# Nanobody variants against a WGR domain protein

The target was a WGR domain-containing protein from Burkholderiaceae, and the sequence used may be one domain of it. Its site lay mainly along a helix that mixes small and hydrophobic side chains with charged ones, and took in a neighbouring loop.

Target sequence: MSEKRPQPSERHPTTADDYDVFCGEQIDSAGRYFGLLRIRRKYDGRIIYPFEGCSRAGPCATGPEARREALALADALIRADIATPEP

Starting nanobody (VHH): EVQLVESGGGVVQPGGSLRLSCAASGFTSRYDIAYWYRQAAGIERELIAAITFFGATYYVDSVKGRFTISRDNSENTMYLQMNSLRAEDTGLYYCARDRITSYRLLPPNDGSLSWGQGTLVTVSS

Folding the sequences together gives this model.
């Protein structure tokens, strides 16, 4: 039974500071607000959000709610990536 | 302080379905994030799904298309519909809620989560 060792070049994110997060809001033609979100992992440039099939932040009744929703989604995604980083 | 109670676990055959519930009582924060985690014997608890207050969702790849997280904010209850169950889905399933949802992207960690006691799911023939 062999012991696994991390490779010397392997990086692992540990905190939210390991990510760049752009957060904003937009309104659609029906007056509904959606959060705008982009998450980029700093050390390798991996785009964590958006991704194919990803959920959108919203719809919400107000811009501030949509922005909060985008930040909540970002928190969940970053928590998931820290636990099991995308390659 | 929030209290979380999971229910709906049990024994099913591969290919079967289960619906888990997580009822929250006590203080909960509007705009909180709710999570499902699972823990197989001998390994660390893993996040499998998350849902925001307005219904944005996230799933790990191993459950995408088979599991559906949902919430009923009026009943303060979250659900996990599990379809096409596999032996590797066996484990103790926990719901969790972020007690203080940071809107400043503070470092996420499991210390900020409130946890239920877990409900056991066994997938075996």
């Amino acid at each position: 039974m062999s012991e696994k060792r991390p490779q010397p070049s392997e990086r692992h994110p540990t905190t939210a500071d390991d990510y760049d997060v752009f957060c904003g809001e937009q309104i659609d033609s029906a007056g509904r607000y959606f959060g705008l979100l982009r998450i980029r992992r700093k050390y390798d440039g991996r785009i964590i959000y958006p991704f194919e099939g990803c959920s959108r932040a919203g719809p919400c009744a107000t811009g501030p709610e949509a922005r909060r929703e985008a930040l909540a989604l970002a928190d969940a995604l970053i928590r998931a990536d820290i636990a099991t980083p995308e390659p | 302080e929030v209290q979380l109670v999971e229910s709906g676990g049990g024994v099913v055959q591969p290919g079967g379905s289960l619906r888990l519930s997580c009822a929250a009582s006590g203080f909960t924060s509007r705009y909180d994030i709710a999570y499902w985690y699972r823990q197989a014997a001998g390994i660390e608890r893993e996040l499998i799904a998350a849902i925001t207050f307005f219904g944005a969702t996230y799933y790990v790849d191993s459950v995408k298309g088979r599991f559906t997280i949902s919430r009923d904010n009026s009943e303060n209850t979250m659900y996990l519909q599990m379809n096409s169950l596999r032996a590797e889905d066996t484990g103790l399933y926990y719901c969790a809620r972020d007690r203080i949802t940071s809107y400043r992207l503070l470092p996420p960690n499991d210390g900020s989560l409130s946890w239920g006691q877990g409900t056991l799911v066994t997938v075996s023939s």

Nothing was measured: all structures and effects on binding were computed predictions. Numbering runs sequentially along each chain, without an antibody scheme.

## CDR1 and CDR2 along the helix

The first mutant, F to Q at position 54, was expected to be a weaker binder than the start. In CDR2, F54 had rested against target C60, E65 and E69. Glutamine kept the backbone hydrogen bond to E69 but lost the packing on E65, and binder Y103 left target L71. The broad ring probably covered this surface better.

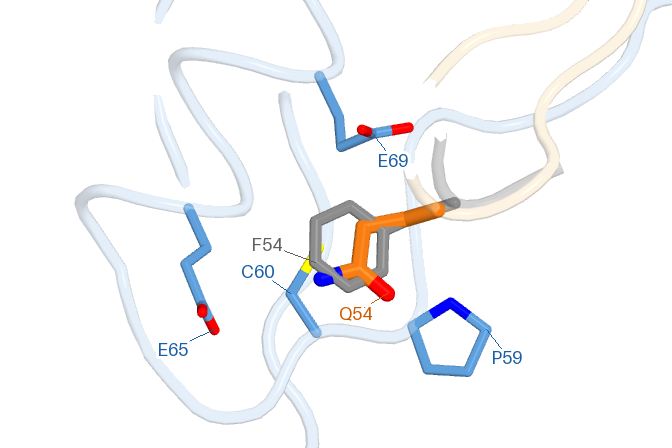
F to Q at position 54, with the old side chain gray, the new one orange, and target P59, C60, E65 and E69 blue. These views use one predicted model apiece and draw its polar contacts as dashes; the discussion ignores those that don't recur across predictions.

Combining I to Y at position 33, Y to I at position 35 and D to Y at position 98 gave a large predicted loss. Binder I33 had touched target A72 and D75, while binder Y35 and D98 both engaged target R79. The mutant could not be placed reliably, and the swaps' separate effects were unresolved.

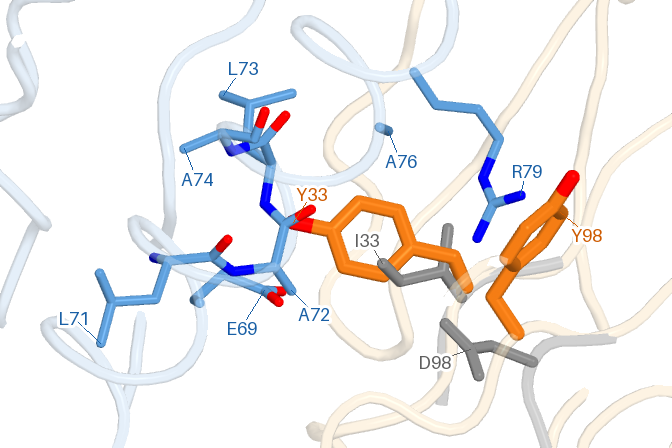
Tyrosines at positions 33 and 98, overlaid on the earlier pose near target A72, A76 and R79.

T to G at position 52 was predicted to diminish binding sharply. This CDR2 threonine had hydrogen-bonded to target E69 and lain against A72 and L73. No dependable pose emerged, but glycine has no side chain for either job and may also loosen the loop.

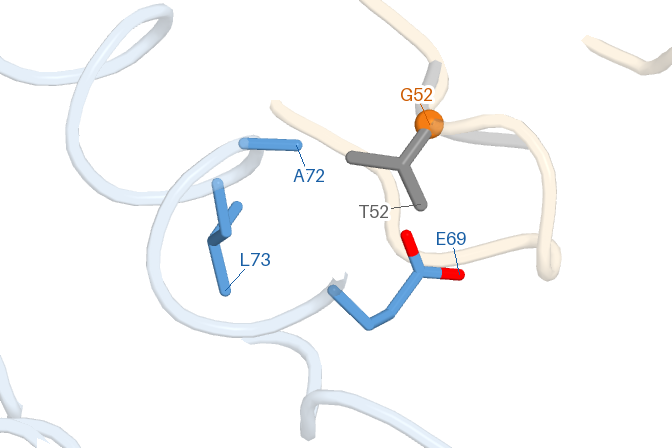
T to G at position 52, overlaid on the earlier pose near target E69, A72 and L73.

A mutant with A to V at position 56, L to I at position 105 and L to N at position 113 was expected to be a weaker binder. The original residues had touched target L73, V21 and R79, respectively. With the new arrangement uncertain, no single swap could be blamed.

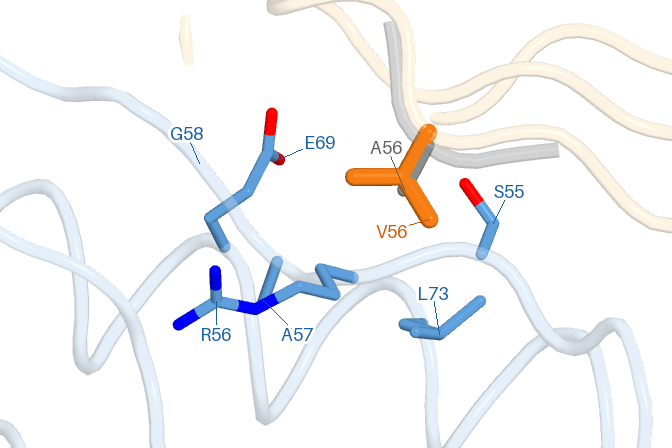
A to V at position 56, overlaid on the earlier pose near target S55, E69 and L73.

## The rim and centre of the site

L to G at position 106, in CDR3, brought a large predicted loss and no clear pose. The leucine had only grazed target A16 and D75, so its contacts did not explain the result.

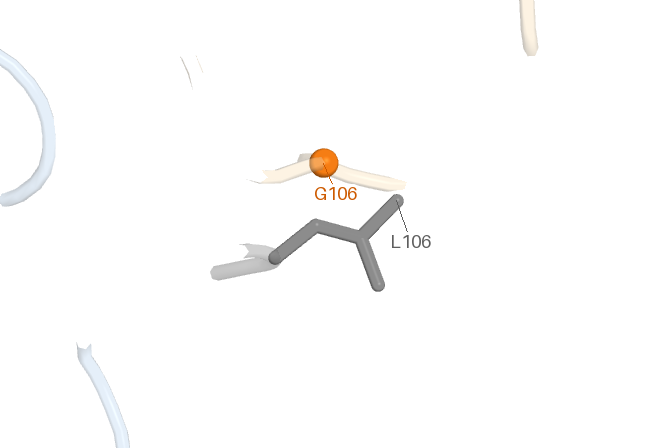
L to G at position 106, overlaid on the earlier pose, with no target residue close enough to draw.

Together, R to E at position 30, T to I at position 57 and Y to K at position 58 were predicted to diminish binding. Binder R30 had formed a salt bridge with target E65, binder T57 a backbone hydrogen bond with target S55, and binder Y58 had covered target L77 and A80. Charge repulsion or poorer hydrophobic cover could have contributed, though the mutant's placement was unreliable.

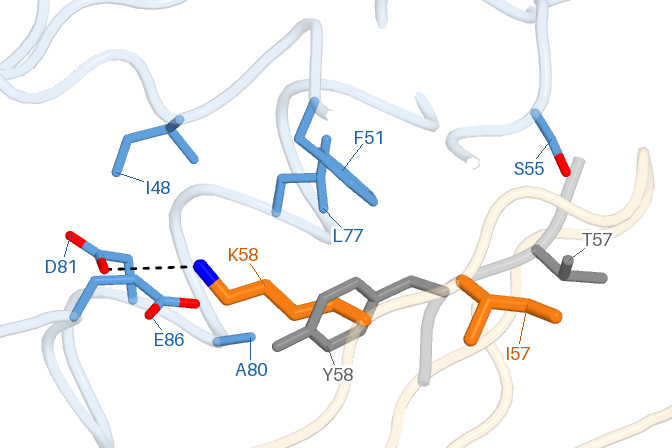
Y to K at position 58 and T to I at position 57, near target S55, L77 and A80.

With Y to R at position 35, the nanobody was expected to be a much weaker binder. The CDR1 tyrosine had pressed against target A76 and R79 and hydrogen-bonded to the latter. The new contacts were uncertain, but arginine would plausibly be repelled by R79.

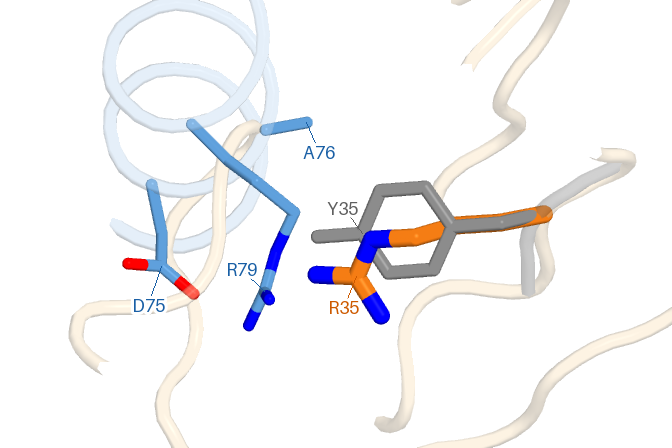
Y to R at position 35, overlaid on the earlier pose near target D75, A76 and R79.

The next mutant joined T to G at position 52, F to L at position 54 and S to G at position 112, for a large predicted loss without a trustworthy pose. Besides altering CDR2, it removed the serine hydroxyl that bonded to target R79. The swap at position 52, already costly alone, may have been enough.

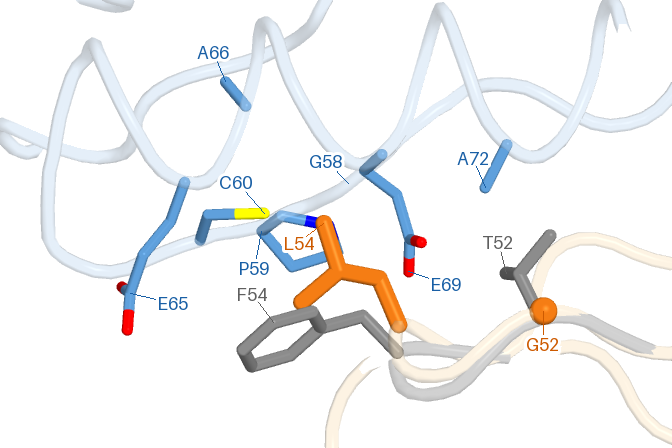
Leucine at position 54 and glycine at 52, overlaid on the earlier pose near target C60, E65 and E69.

L to G at position 106, P to A at position 108 and G to D at position 111 were together predicted to boost binding. Binder P108 had leaned on target I82, yet none of the new residues held a steady target contact, so contacts did not explain the gain. Because the glycine swap had fared badly alone, its effect apparently depended on its neighbours, perhaps through the shape of CDR3. This mutant replaced the start as the best design so far, and its swaps were carried forward.

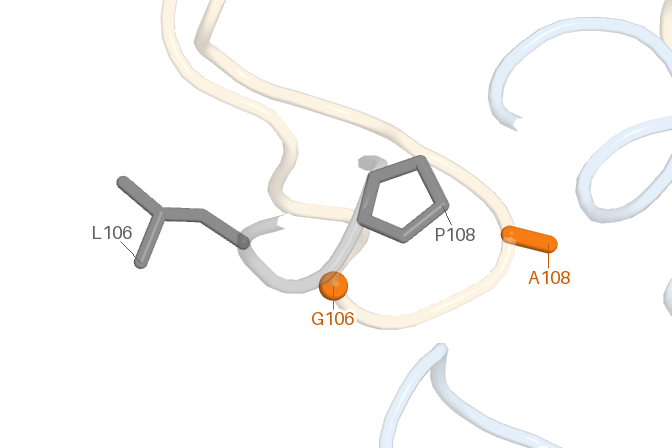
Alanine at position 108 and glycine at 106, with the earlier binder overlaid on the mutant's pose and no target residue close enough to draw.

## Close packing against the helix

On this background, I to Y at position 33 produced a large predicted loss. The isoleucine had sat against target A72, whose small side chain allows a close approach. The mutant had no settled pose, but a tyrosine ring was probably too bulky there.

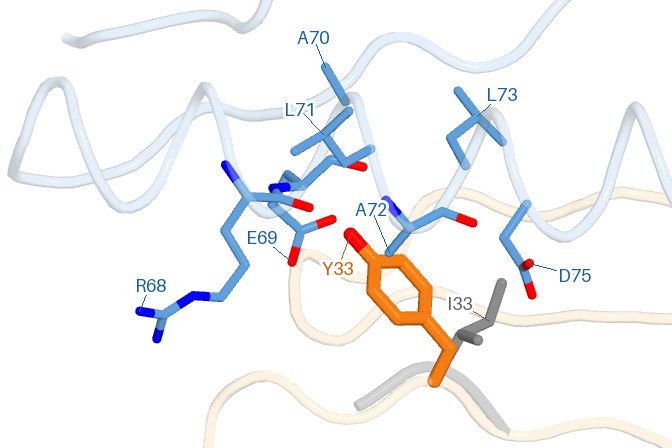
I to Y at position 33, overlaid on the earlier pose near target R68, A72 and D75.

A to L at position 56 was expected to make a much weaker binder. The alanine's methyl group had met target L73. Although leucine is also hydrophobic, no convincing complex emerged, suggesting that space was limited.

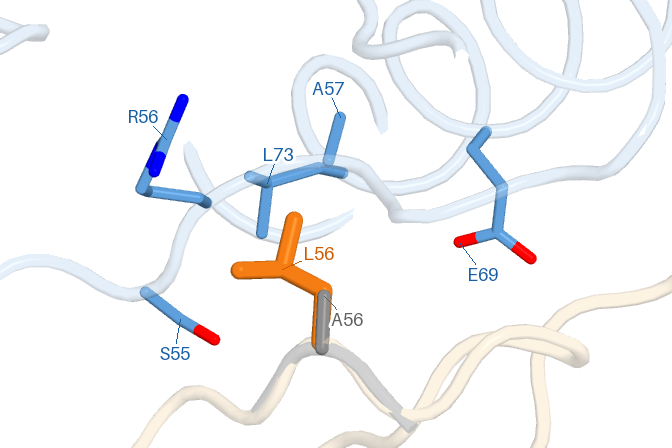
A to L at position 56, overlaid on the earlier pose near target S55, R56 and L73.

A to V at position 56 was predicted to diminish binding greatly, again leaving the pose unresolved. Even a small branched side chain seemed too much beside target L73. This agreed with the predicted loss for the earlier combination containing valine, though that loss was smaller.

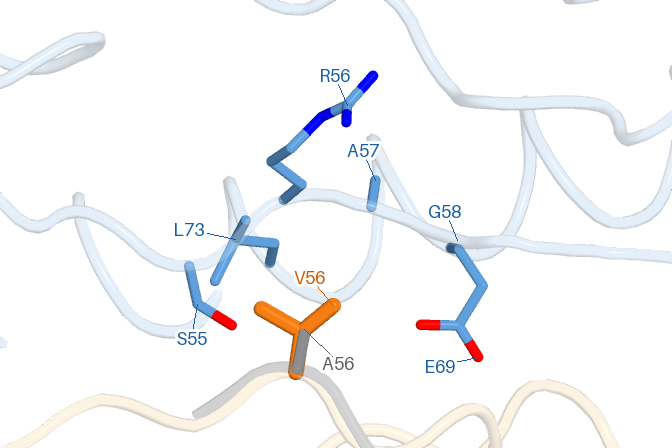
A to V at position 56, overlaid on the earlier pose near target S55, G58 and L73.

## CDR3 and the target's charged residues

L to E at position 113 led to a large predicted loss. The leucine had lain against target R79. Glutamate might seem a natural partner for arginine, but no reliable pose supported such a pairing. Arginine also has a hydrocarbon stem, and nonpolar contact with it may have mattered more.

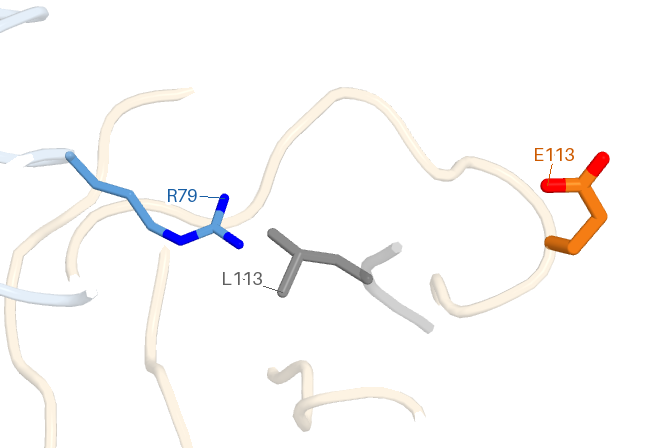
L to E at position 113, overlaid on the earlier pose near target R79.

D to L at position 98 led to a large predicted gain. In the best design so far, the aspartate had sat near the like charge of target D75, without the salt bridge to target R79 seen at the start. Leucine packed against D75 instead, probably relieving repulsion while filling the space.

Elsewhere, binder D32 gained a salt bridge with target R68, and binder Y35 a hydrogen bond to the backbone of target A76. Against that, binder Y31 lost its contacts with target E65 and R68, and binder R30 came near the positive charge of R68. The swap was kept, making this the best design so far.

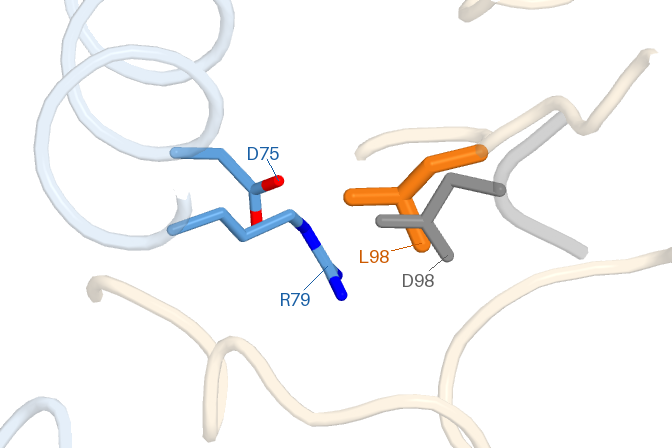
D to L at position 98, near target D75 and R79.

## Hydrophobic contacts of CDR3 and CDR2

A mutant carrying T to M at position 52, L to Y at position 105 and L to D at position 113 was expected to be a far weaker binder. Binder L105 had nestled among target A16, V21, A74 and I78, where tyrosine may not fit. The other swaps removed the hydroxyl near target E69 and the leucine against target R79. Any of these could have mattered, and the new geometry was uncertain.

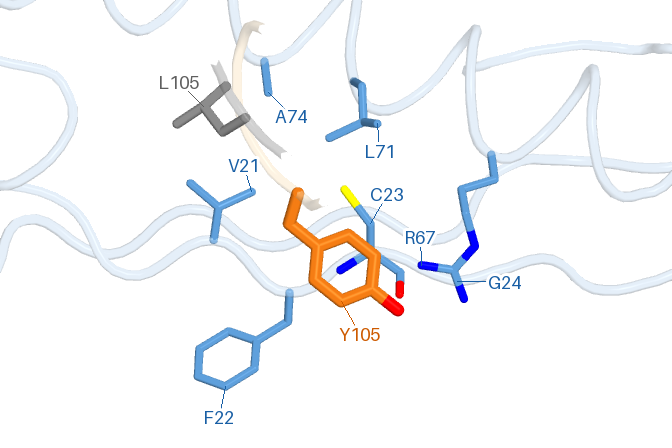
L to Y at position 105, overlaid on the earlier pose near target V21, L71 and A74.

T to G at position 52, L to G at position 98 and I to S at position 100 were jointly predicted to diminish binding steeply. Binder I100 had spanned target R68, L71 and A72, so every swap trimmed a side chain touching the helix. Lost packing was a likely cause, although the mutant could not be positioned with confidence.

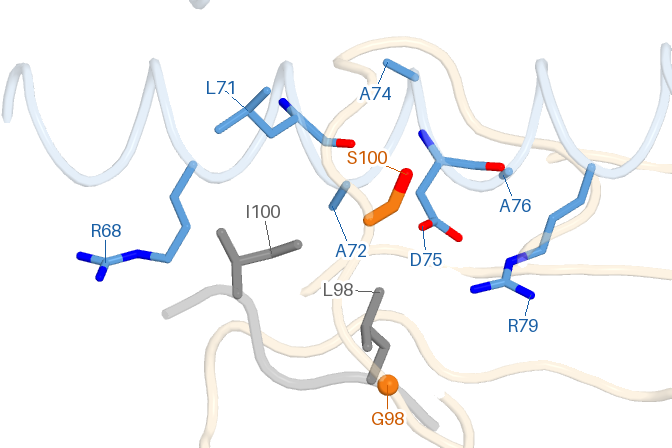
Serine at position 100 and glycine at 98, overlaid on the earlier pose near target R68, L71, A72 and D75.

G to A at position 106 left predicted binding essentially unchanged. Glycine had brushed target A16, and alanine brushed both A16 and D75. Binder Y103 and L105 picked up target L71, and binder P107 made a backbone hydrogen bond to target R79, while L105 lost target A74 and I78. These shifts may have cancelled out, and the swap was not kept.

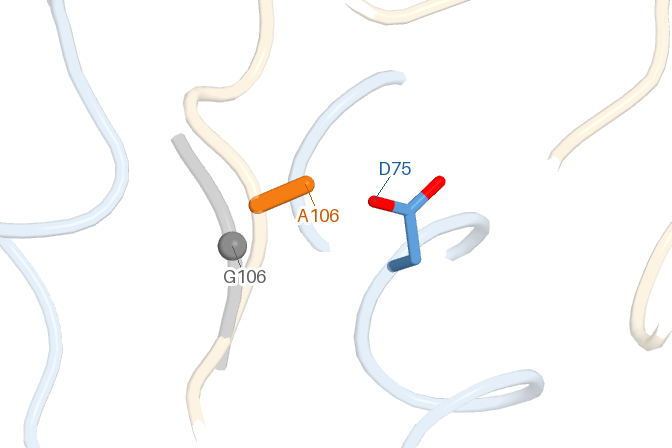
G to A at position 106, near target D75.

## The whole interface

The best design overall carried D to L at position 98, L to G at position 106, P to A at position 108 and G to D at position 111. It was expected to be a much stronger binder than the start, and its interface was modelled with confidence.

Final sequence: EVQLVESGGGVVQPGGSLRLSCAASGFTSRYDIAYWYRQAAGIERELIAAITFFGATYYVDSVKGRFTISRDNSENTMYLQMNSLRAEDTGLYYCARLRITSYRLGPANDDSLSWGQGTLVTVSS

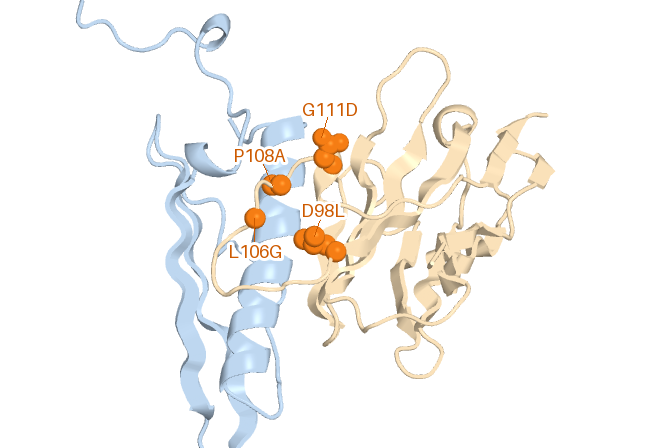
The whole final complex, with the target pale blue, the binder pale orange and side chains that differ from the start as orange spheres.

The predictions favored a binder that covered the target helix with hydrophobic side chains, even beside charged residues: L98 against target D75, and L113 against target R79. Binder Y58, I100 and L105 extended that cover, though they were changed only in combinations. In CDR1 and CDR2, the preferred residues were an aliphatic I33, an aromatic F54, a small A56, and hydroxyl-bearing Y35 and T52, which hydrogen-bonded to target R79 and E69, respectively. Glycine or alanine suited binder position 106 when A108 and D111 accompanied it.

The predictions argued against extra bulk at binder positions 33 and 56, glycine at 52, arginine at 35, acidic side chains at 98 and 113, and glycine at 106 without the neighbouring swaps.